Side-chain edits to a minibinder against a PTS EIIA type-4 domain protein

The starting design was a 69-residue minibinder with two helices, set against a PTS EIIA type-4 domain-containing protein from Eubacteriales. Every structure and binding outcome described here was computed, and none was measured.

Target sequence: MEERDFGVLLLTHGELAKGYESALKLALNMEESQLDILCLKEGEGLDEFGDRIEAVLDEKYRDECVVILLDLPGGTPANIALRFMSESRKLIAGINLVIALEVMIEKLNHTLWEDLNLDRIVEDGKNSIVYYNRLVKKG

Starting binder sequence: MTKKEKGLVQNIKGAYLLFETKLTTGLLELEEIEREGGSQEQKNKVFERIKEATELFIRQVSKMIENFL

In silico complex, binder last:
Amino acid sequence: MEERDFGVLLLTHGELAKGYESALKLALNMEESQLDILCLKEGEGLDEFGDRIEAVLDEKYRDECVVILLDLPGGTPANIALRFMSESRKLIAGINLVIALEVMIEKLNHTLWEDLNLDRIVEDGKNSIVYYNRLVKKG
Amino acid sequence: MTKKEKGLVQNIKGAYLLFETKLTTGLLELEEIEREGGSQEQKNKVFERIKEATELFIRQVSKMIENFL
């Protein structure tokens, strides 16, 4: 029986995660405990940031599932976070607000880990990107 | 309204924002496919995505209300 809840951890370069949190709180009735954020600081070393990630995972997600959202694939936050990937720790990099919004809606609705369709969420995020000048010939 | 009711309304609006985004992008894509002489198969893929977005929206809002009651 795999009826597990999940948390959400957002890792970004600089204070981008705070911006995401602000936009998500505008769109949704979120409590601060429902989204964890870590912002890579100017001058922060790889080991130092990795220790902060590990501390959050050990303190809050030792026996819990977590979706880890990352601003960029291949950046320092993502490269460090890959070390923690597992069946109960799933990573999405290169996110946008649509991906973050959909993940948070599913969390707020208590979608079980086993029912969380991250492949669909990623596709929705990809499909949300519009280059308007290409789509609107008369402007 | 109570704080709990205001929270529910806010969450419903958040789910609608997600749906509106998906619908808007799908409809714009249909216009592009038509403009460029695209196939019915291309259009059908977009219609299927719109249908799936609609189903997700209904499920999300229904679950929000169920959890509230």

Helix 1 of the binder ran from Gln10 and Asn11, which hydrogen-bonded to the target backbone between Lys25 and Asn29, to Leu28, Glu32 and Arg35, which lay around target Leu135. In between, Leu17 and Leu18 covered target Leu101, Glu102 and Ile105, and Lys22 paired with target Glu102 and Asp124. Helix 2 met target Glu106 and Asn109 through Arg59, Gln60 and Lys63.

Each mutant was made from the current lead, initially this design, and compared with it. Residues belong to the binder unless marked as the target's.

1. G14V+A15L+K22L gave a large loss in predicted affinity. No reliable pose emerged, so the new contacts were unknown. Gly14 had lightly touched target Ala27, Leu28, Leu101 and Ile105, and Ala15 had grazed that same isoleucine. Larger side chains may have crowded this close approach, while leucine at 22 could not form the lysine's salt bridges.

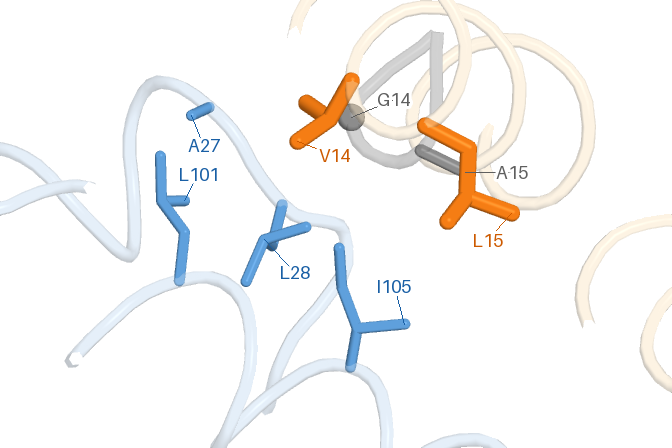
G14V and A15L near target Ala27, Leu28, Leu101 and Ile105, with old side chains gray, new ones orange and target residues blue. Throughout, dashed lines are the polar contacts of just the one model drawn; the discussion ignores those that don't recur across predictions.

2. The affinity of Q10N+R49A+R59E was estimated to be lower than that of the current lead. Asn10, one carbon shorter than glutamine, kept the hydrogen bond to the backbone of target Leu28 but missed target Lys25 and Leu26. Ala49 lost contact with target Asn127, and Glu59 gave up the salt bridge to target Glu106, whose charge it now shared. Any of these could have contributed.

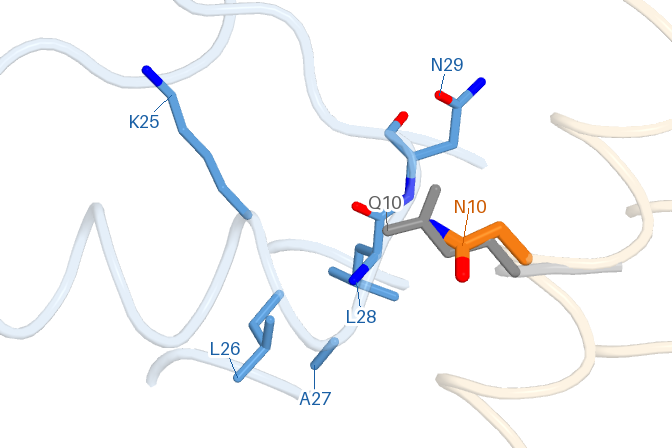
Q10N beside target residues Lys25 to Asn29.

3. Compared with the current lead, the binder carrying R35D+R49K+Q60N showed little change in predicted affinity. Asp35 traded backbone hydrogen bonds at target Arg134 and Leu135 for contact with target Lys138, which also paired with Glu36. Lys49 only grazed target Asn127, and Asn60 exchanged a hydrogen bond to target Glu106 for another to target Asn109. Gains and losses may have cancelled, and the edits were not kept.

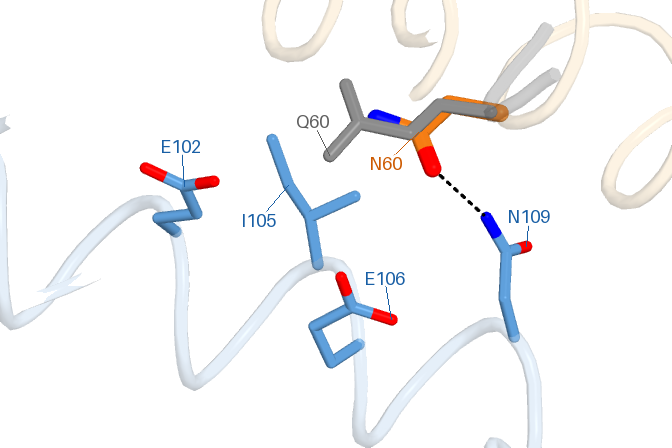
Q60N with target Glu102, Ile105, Glu106 and Asn109.

4. Introduced into the current lead, Q10N+A15R+K63I produced a large loss in modelled binding. The complex could not be placed with confidence. Arg15 plausibly brought too much bulk and charge next to hydrophobic target Ile105, but position 10 was also shortened, and isoleucine could not reproduce the side-chain hydrogen bond from Lys63 to the backbone of target Asn109.

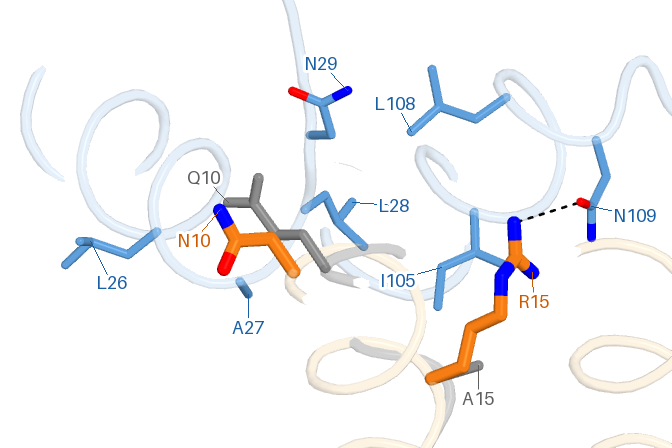
Q10N and A15R near target Leu26 to Asn29, Ile105, Leu108 and Asn109.

5. L18F+R35H+R59K came out with a loss in predicted affinity. Phe18 spread farther than leucine, adding target Val98, Leu101 and Asp124, but Leu17 lost target Leu101 and Lys22 lost its bridge to target Glu102. Neither His35 nor Lys59 held a steady contact, although Glu32 gained a bridge to target Arg134. The ring may have gained its surface at its neighbours' expense.

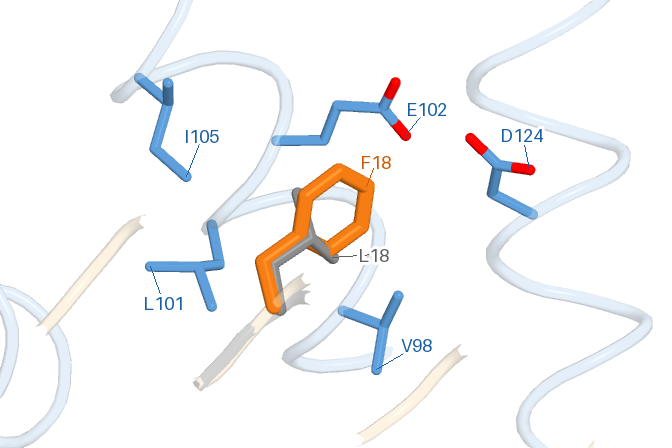
L18F among target Val98, Leu101, Glu102, Ile105 and Asp124.

6. For A15V+T21W+T25S, affinity was estimated to be close to that of the current lead, which stayed in place. Val15 packed against target Ile105, and Trp21 covered target Val98, Asp124, Asn127 and Ser128. Ser25 gave up threonine's packing on target Ser128 and Val130, and Leu18 replaced Leu17 against target Leu101. The extra bulk was accommodated without evident net benefit.

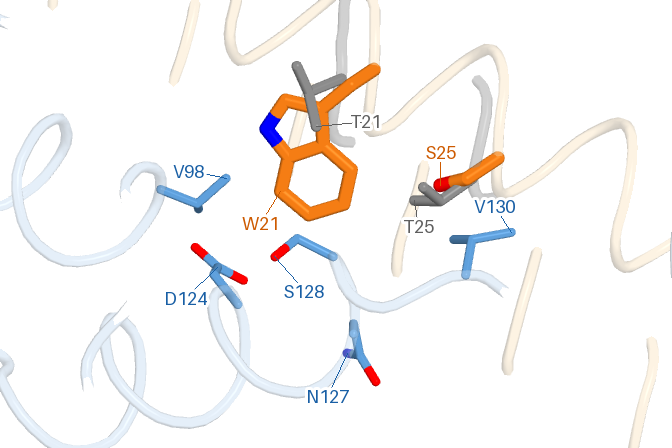
T21W and T25S with target Val98, Asp124, Asn127, Ser128 and Val130.

7. Relative to the current lead, the binder with N11Q+R49K showed a loss of predicted affinity. The longer Gln11 no longer hydrogen-bonded to the backbone of target Asn29, and neighbouring Gln10 lost its bonds to target Lys25 and Leu28. Since R49K had also appeared in the neutral mutant 3, the likelier cause was N11Q disturbing this cluster of hydrogen bonds.

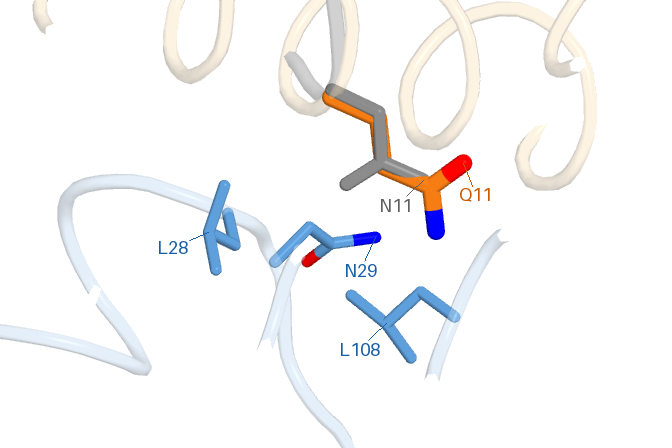
N11Q near target Leu28, Asn29 and Leu108.

8. Placed in the current lead, T25A+E52D+Q60H produced a gain in modelled binding, and all three edits were carried forward. Ala25 kept contact with target Ser128 but released target Val130, while Asp52 had no steady partner. His60 preserved glutamine's packing on target Ile105 and the hydrogen bonds to target Glu106 and Asn109. Leu18 gained target Leu101, so a smaller residue at 25 may have let the helix settle closer.

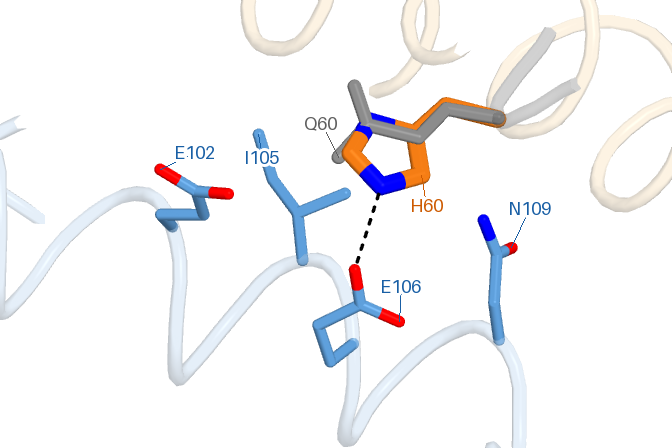
Q60H with target Glu102, Ile105, Glu106 and Asn109.

9. Q10K+R35Q+F47I gave a gain in predicted affinity and became the current lead. Lys10 retained a hydrogen bond to the backbone of target Lys25 and lay along target Leu26 to Asn29. Lysine suits such a site because its long chain can pack while its amine reaches a carbonyl. Gln35 largely withdrew from target Leu135, and position 47 made no steady contact before or after. Lys10 offered the most visible explanation, though it was not tested alone.

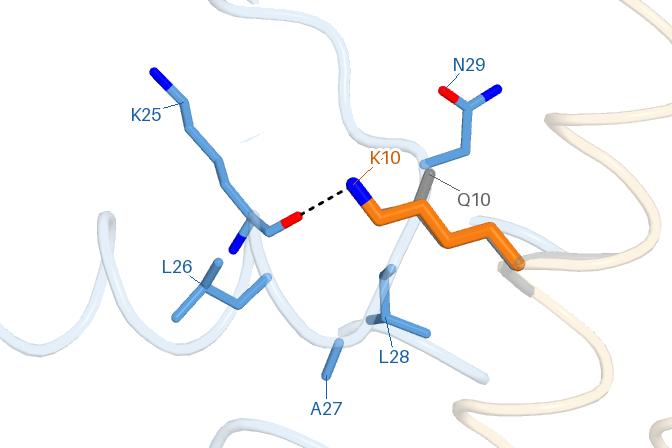
Q10K beside target residues Lys25 to Asn29.

10. The affinity of Y16E+L56T was estimated to be higher than that of the current lead, and both edits were kept. Neither residue at 16 touched the target steadily. Leu56 had packed against target Arg120, whereas Thr56 only brushed it and target Glu102. A smaller polar residue may suit these charged surroundings, but the contacts did not explain the gain.

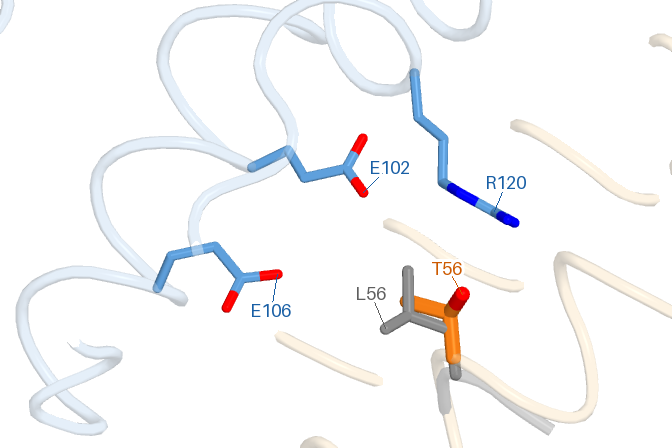
L56T near target Glu102, Glu106 and Arg120.

11. Against the current lead, the binder carrying A25V+E32V+H60M showed a loss of predicted affinity. Val25 reached target Val130, but Leu28 lost its own contact there. Val32 gave up the salt bridge to target Arg134, and Met60 packed against target Glu106 without hydrogen-bonding to it. Greasy side chains seemed a poor exchange for polar bonds to charged partners.

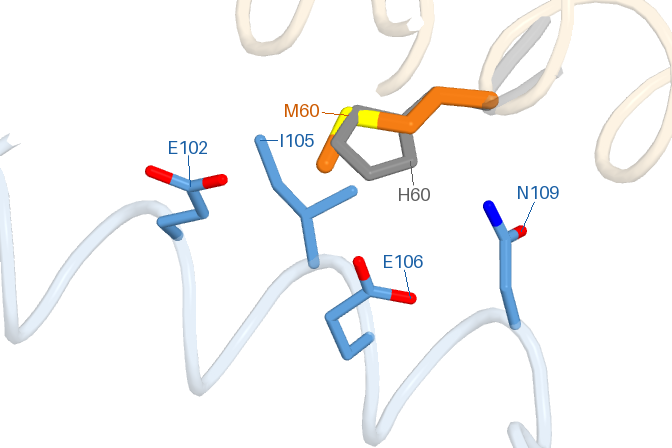
H60M with target Glu102, Ile105, Glu106 and Asn109.

12. Built into the current lead, N11Y+R49V+D52M produced a large loss in modelled binding. Tyr11 kept the bond to target Asn29 and added target Leu108, but Lys10 lost target Ala27. Val49 scarcely reached target Asn127. Met52 packed on target Arg120, which also gained hydrogen bonds from the backbone at 52 and from Thr56. These changes did not account for so steep a drop.

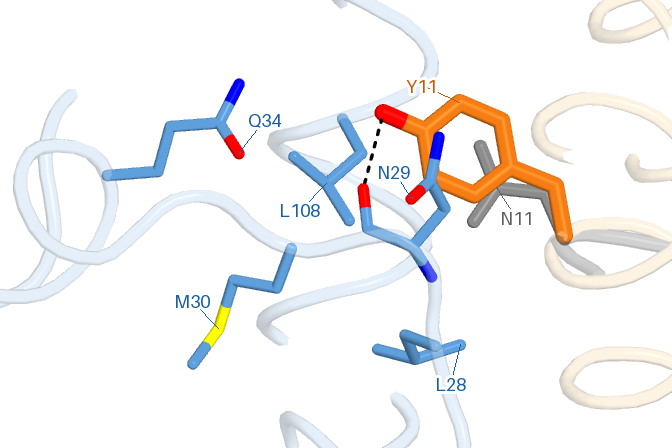
N11Y near target Leu28, Asn29, Met30, Gln34 and Leu108.

13. A25I+L28V+E32P brought a large loss in predicted affinity. Ile25 added contact with target Val130, while the shorter Val28 lost both that residue and target Tyr132, keeping only target Leu135. Pro32 removed the bridge to target Arg134. Proline also lacks the backbone NH that a helix uses for hydrogen bonding, so it may have distorted this end of helix 1.

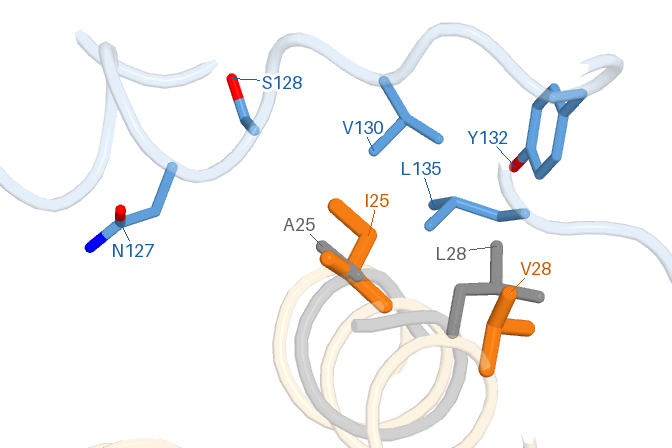
A25I and L28V with target Asn127, Ser128, Val130, Tyr132 and Leu135.

14. For L18W+A25L+H60Q, affinity was estimated to be far lower than that of the current lead. Trp18 hydrogen-bonded to target Glu102 and reached target Asp124 but left target Ile105, and Lys22 lost both salt bridges. Leu25 added target Val130 while Leu28 lost target Tyr132. Gln60 made the same contacts as histidine, so suspicion fell on bulk at 18 and 25 displacing neighbouring side chains.

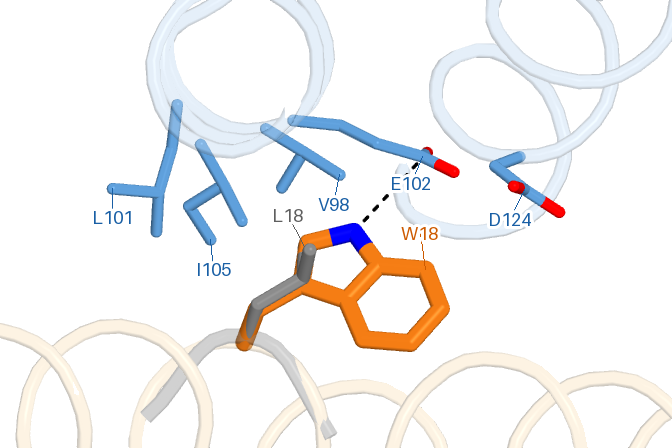
L18W among target Val98, Leu101, Glu102, Ile105 and Asp124.

15. In comparison with the current lead, the binder carrying T21A+E29K+K51A showed a gain in predicted affinity and took its place. Ala21 grazed target Val98 and Ser128 just as threonine had, and positions 29 and 51 had no steady target contact before or after. The contacts offered no explanation, though alanine favors helices and may have steadied the binder's fold.

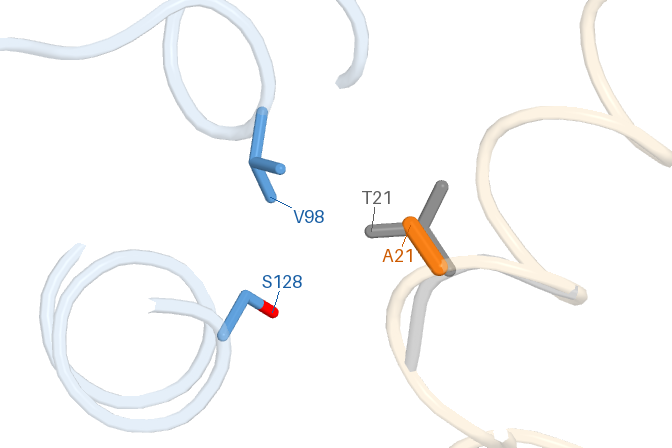
T21A near target Val98 and Ser128.

16. Added to the current lead, G14W+L18W+E32L produced a large loss in modelled binding. No dependable pose was found. As in mutant 1, a side chain at 14 may have had no room against the target. This mutant also repeated the tryptophan at 18 and removed the acid that had paired with target Arg134, so the causes could not be separated.

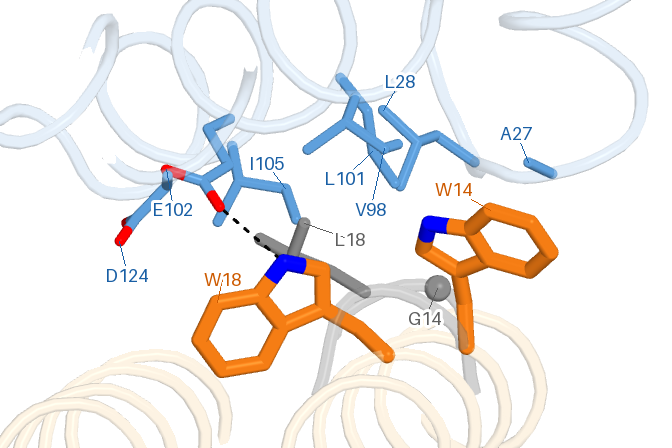
L18W and G14W with target Ala27, Leu28, Val98, Leu101, Glu102, Ile105 and Asp124.

17. A15L+E32D+Q35R gave a loss in predicted affinity. Leu15 packed on target Ile105, Arg35 restored a hydrogen bond to the backbone of target Leu135, and His60 gained one to target Asn109. Asp32 kept its charge but lost the bridge to target Arg134, suggesting that glutamate's reach mattered. A cost from the larger residue at 15 also remained possible.

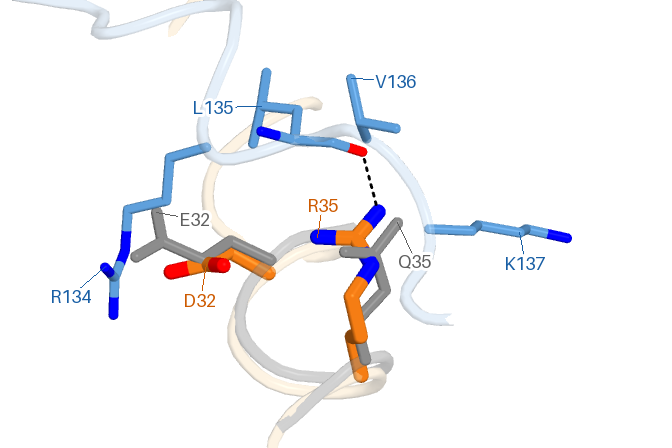
Q35R and E32D beside target Arg134, Leu135, Val136 and Lys137.

18. The affinity of N11D+Q35W+R49Q was estimated to be lower than that of the current lead. Asp11 retained asparagine's contacts with target Asn29, Trp35 found no steady partner, and Gln49 only skimmed target Asn127. Glu36 gained a bridge to target Arg134. The new charge at 11 or the weaker contact at 49 may have been responsible, but the contacts left this open.

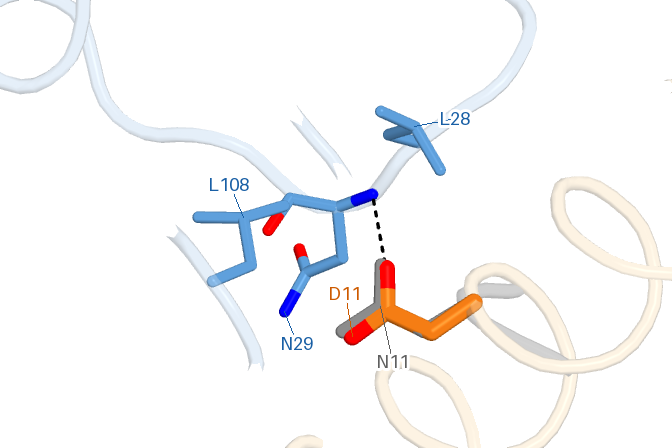
N11D near target Leu28, Asn29 and Leu108.

The best design overall was mutant 15, which accumulated Q10K+Y16E+T21A+T25A+E29K+R35Q+F47I+K51A+E52D+L56T+Q60H. It was predicted to bind far better than the start, with a confidently modelled interface in which Asp52 now paired with target Arg120.

Final binder sequence: MTKKEKGLVKNIKGAELLFEAKLTAGLLKLEEIEQEGGSQEQKNKVIERIADATETFIRHVSKMIENFL

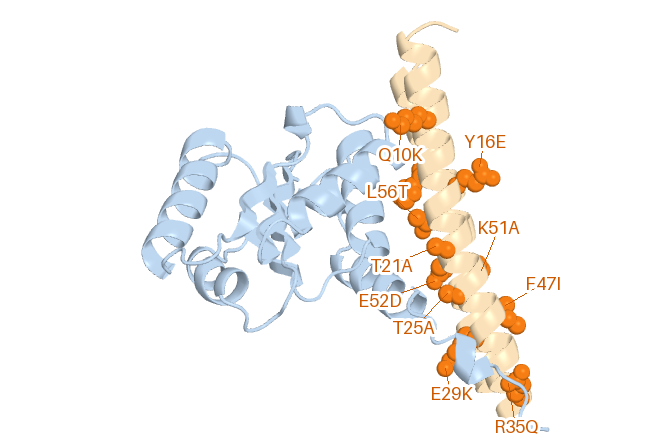
The final complex, with the target pale blue, the binder pale orange and side chains that differ from the start as orange spheres.

Because edits always came in groups, preferences at single positions remained inferences. On helix 1, the predictions favored a long hydrogen-bond donor at 10 and asparagine at 11, facing the target backbone from Lys25 to Asn29. They favored leucine at 18, over target Leu101 and Ile105, and at 28, over target Val130, Tyr132 and Leu135. Lys22 paired with target Glu102 and Asp124, and Glu32 had the length to reach target Arg134.

On helix 2, the favored design placed Arg49 against target Asn127, Asp52 against target Arg120, Arg59 against target Glu106 and Lys63 against target Asn109. Position 60 suited a polar side chain, such as histidine, that could both pack on target Ile105 and form hydrogen bonds.

The predictions also favored glycine at 14 and small residues at 15 and 25, although valine at 15 appeared tolerable. They argued against aromatic rings at 18, large hydrophobic residues at 25, shortening at 10 or 28, and loss of the salt bridges at 22, 32 and 59. Extra bulk often added contacts without improving predicted binding, especially when a neighbour lost its own.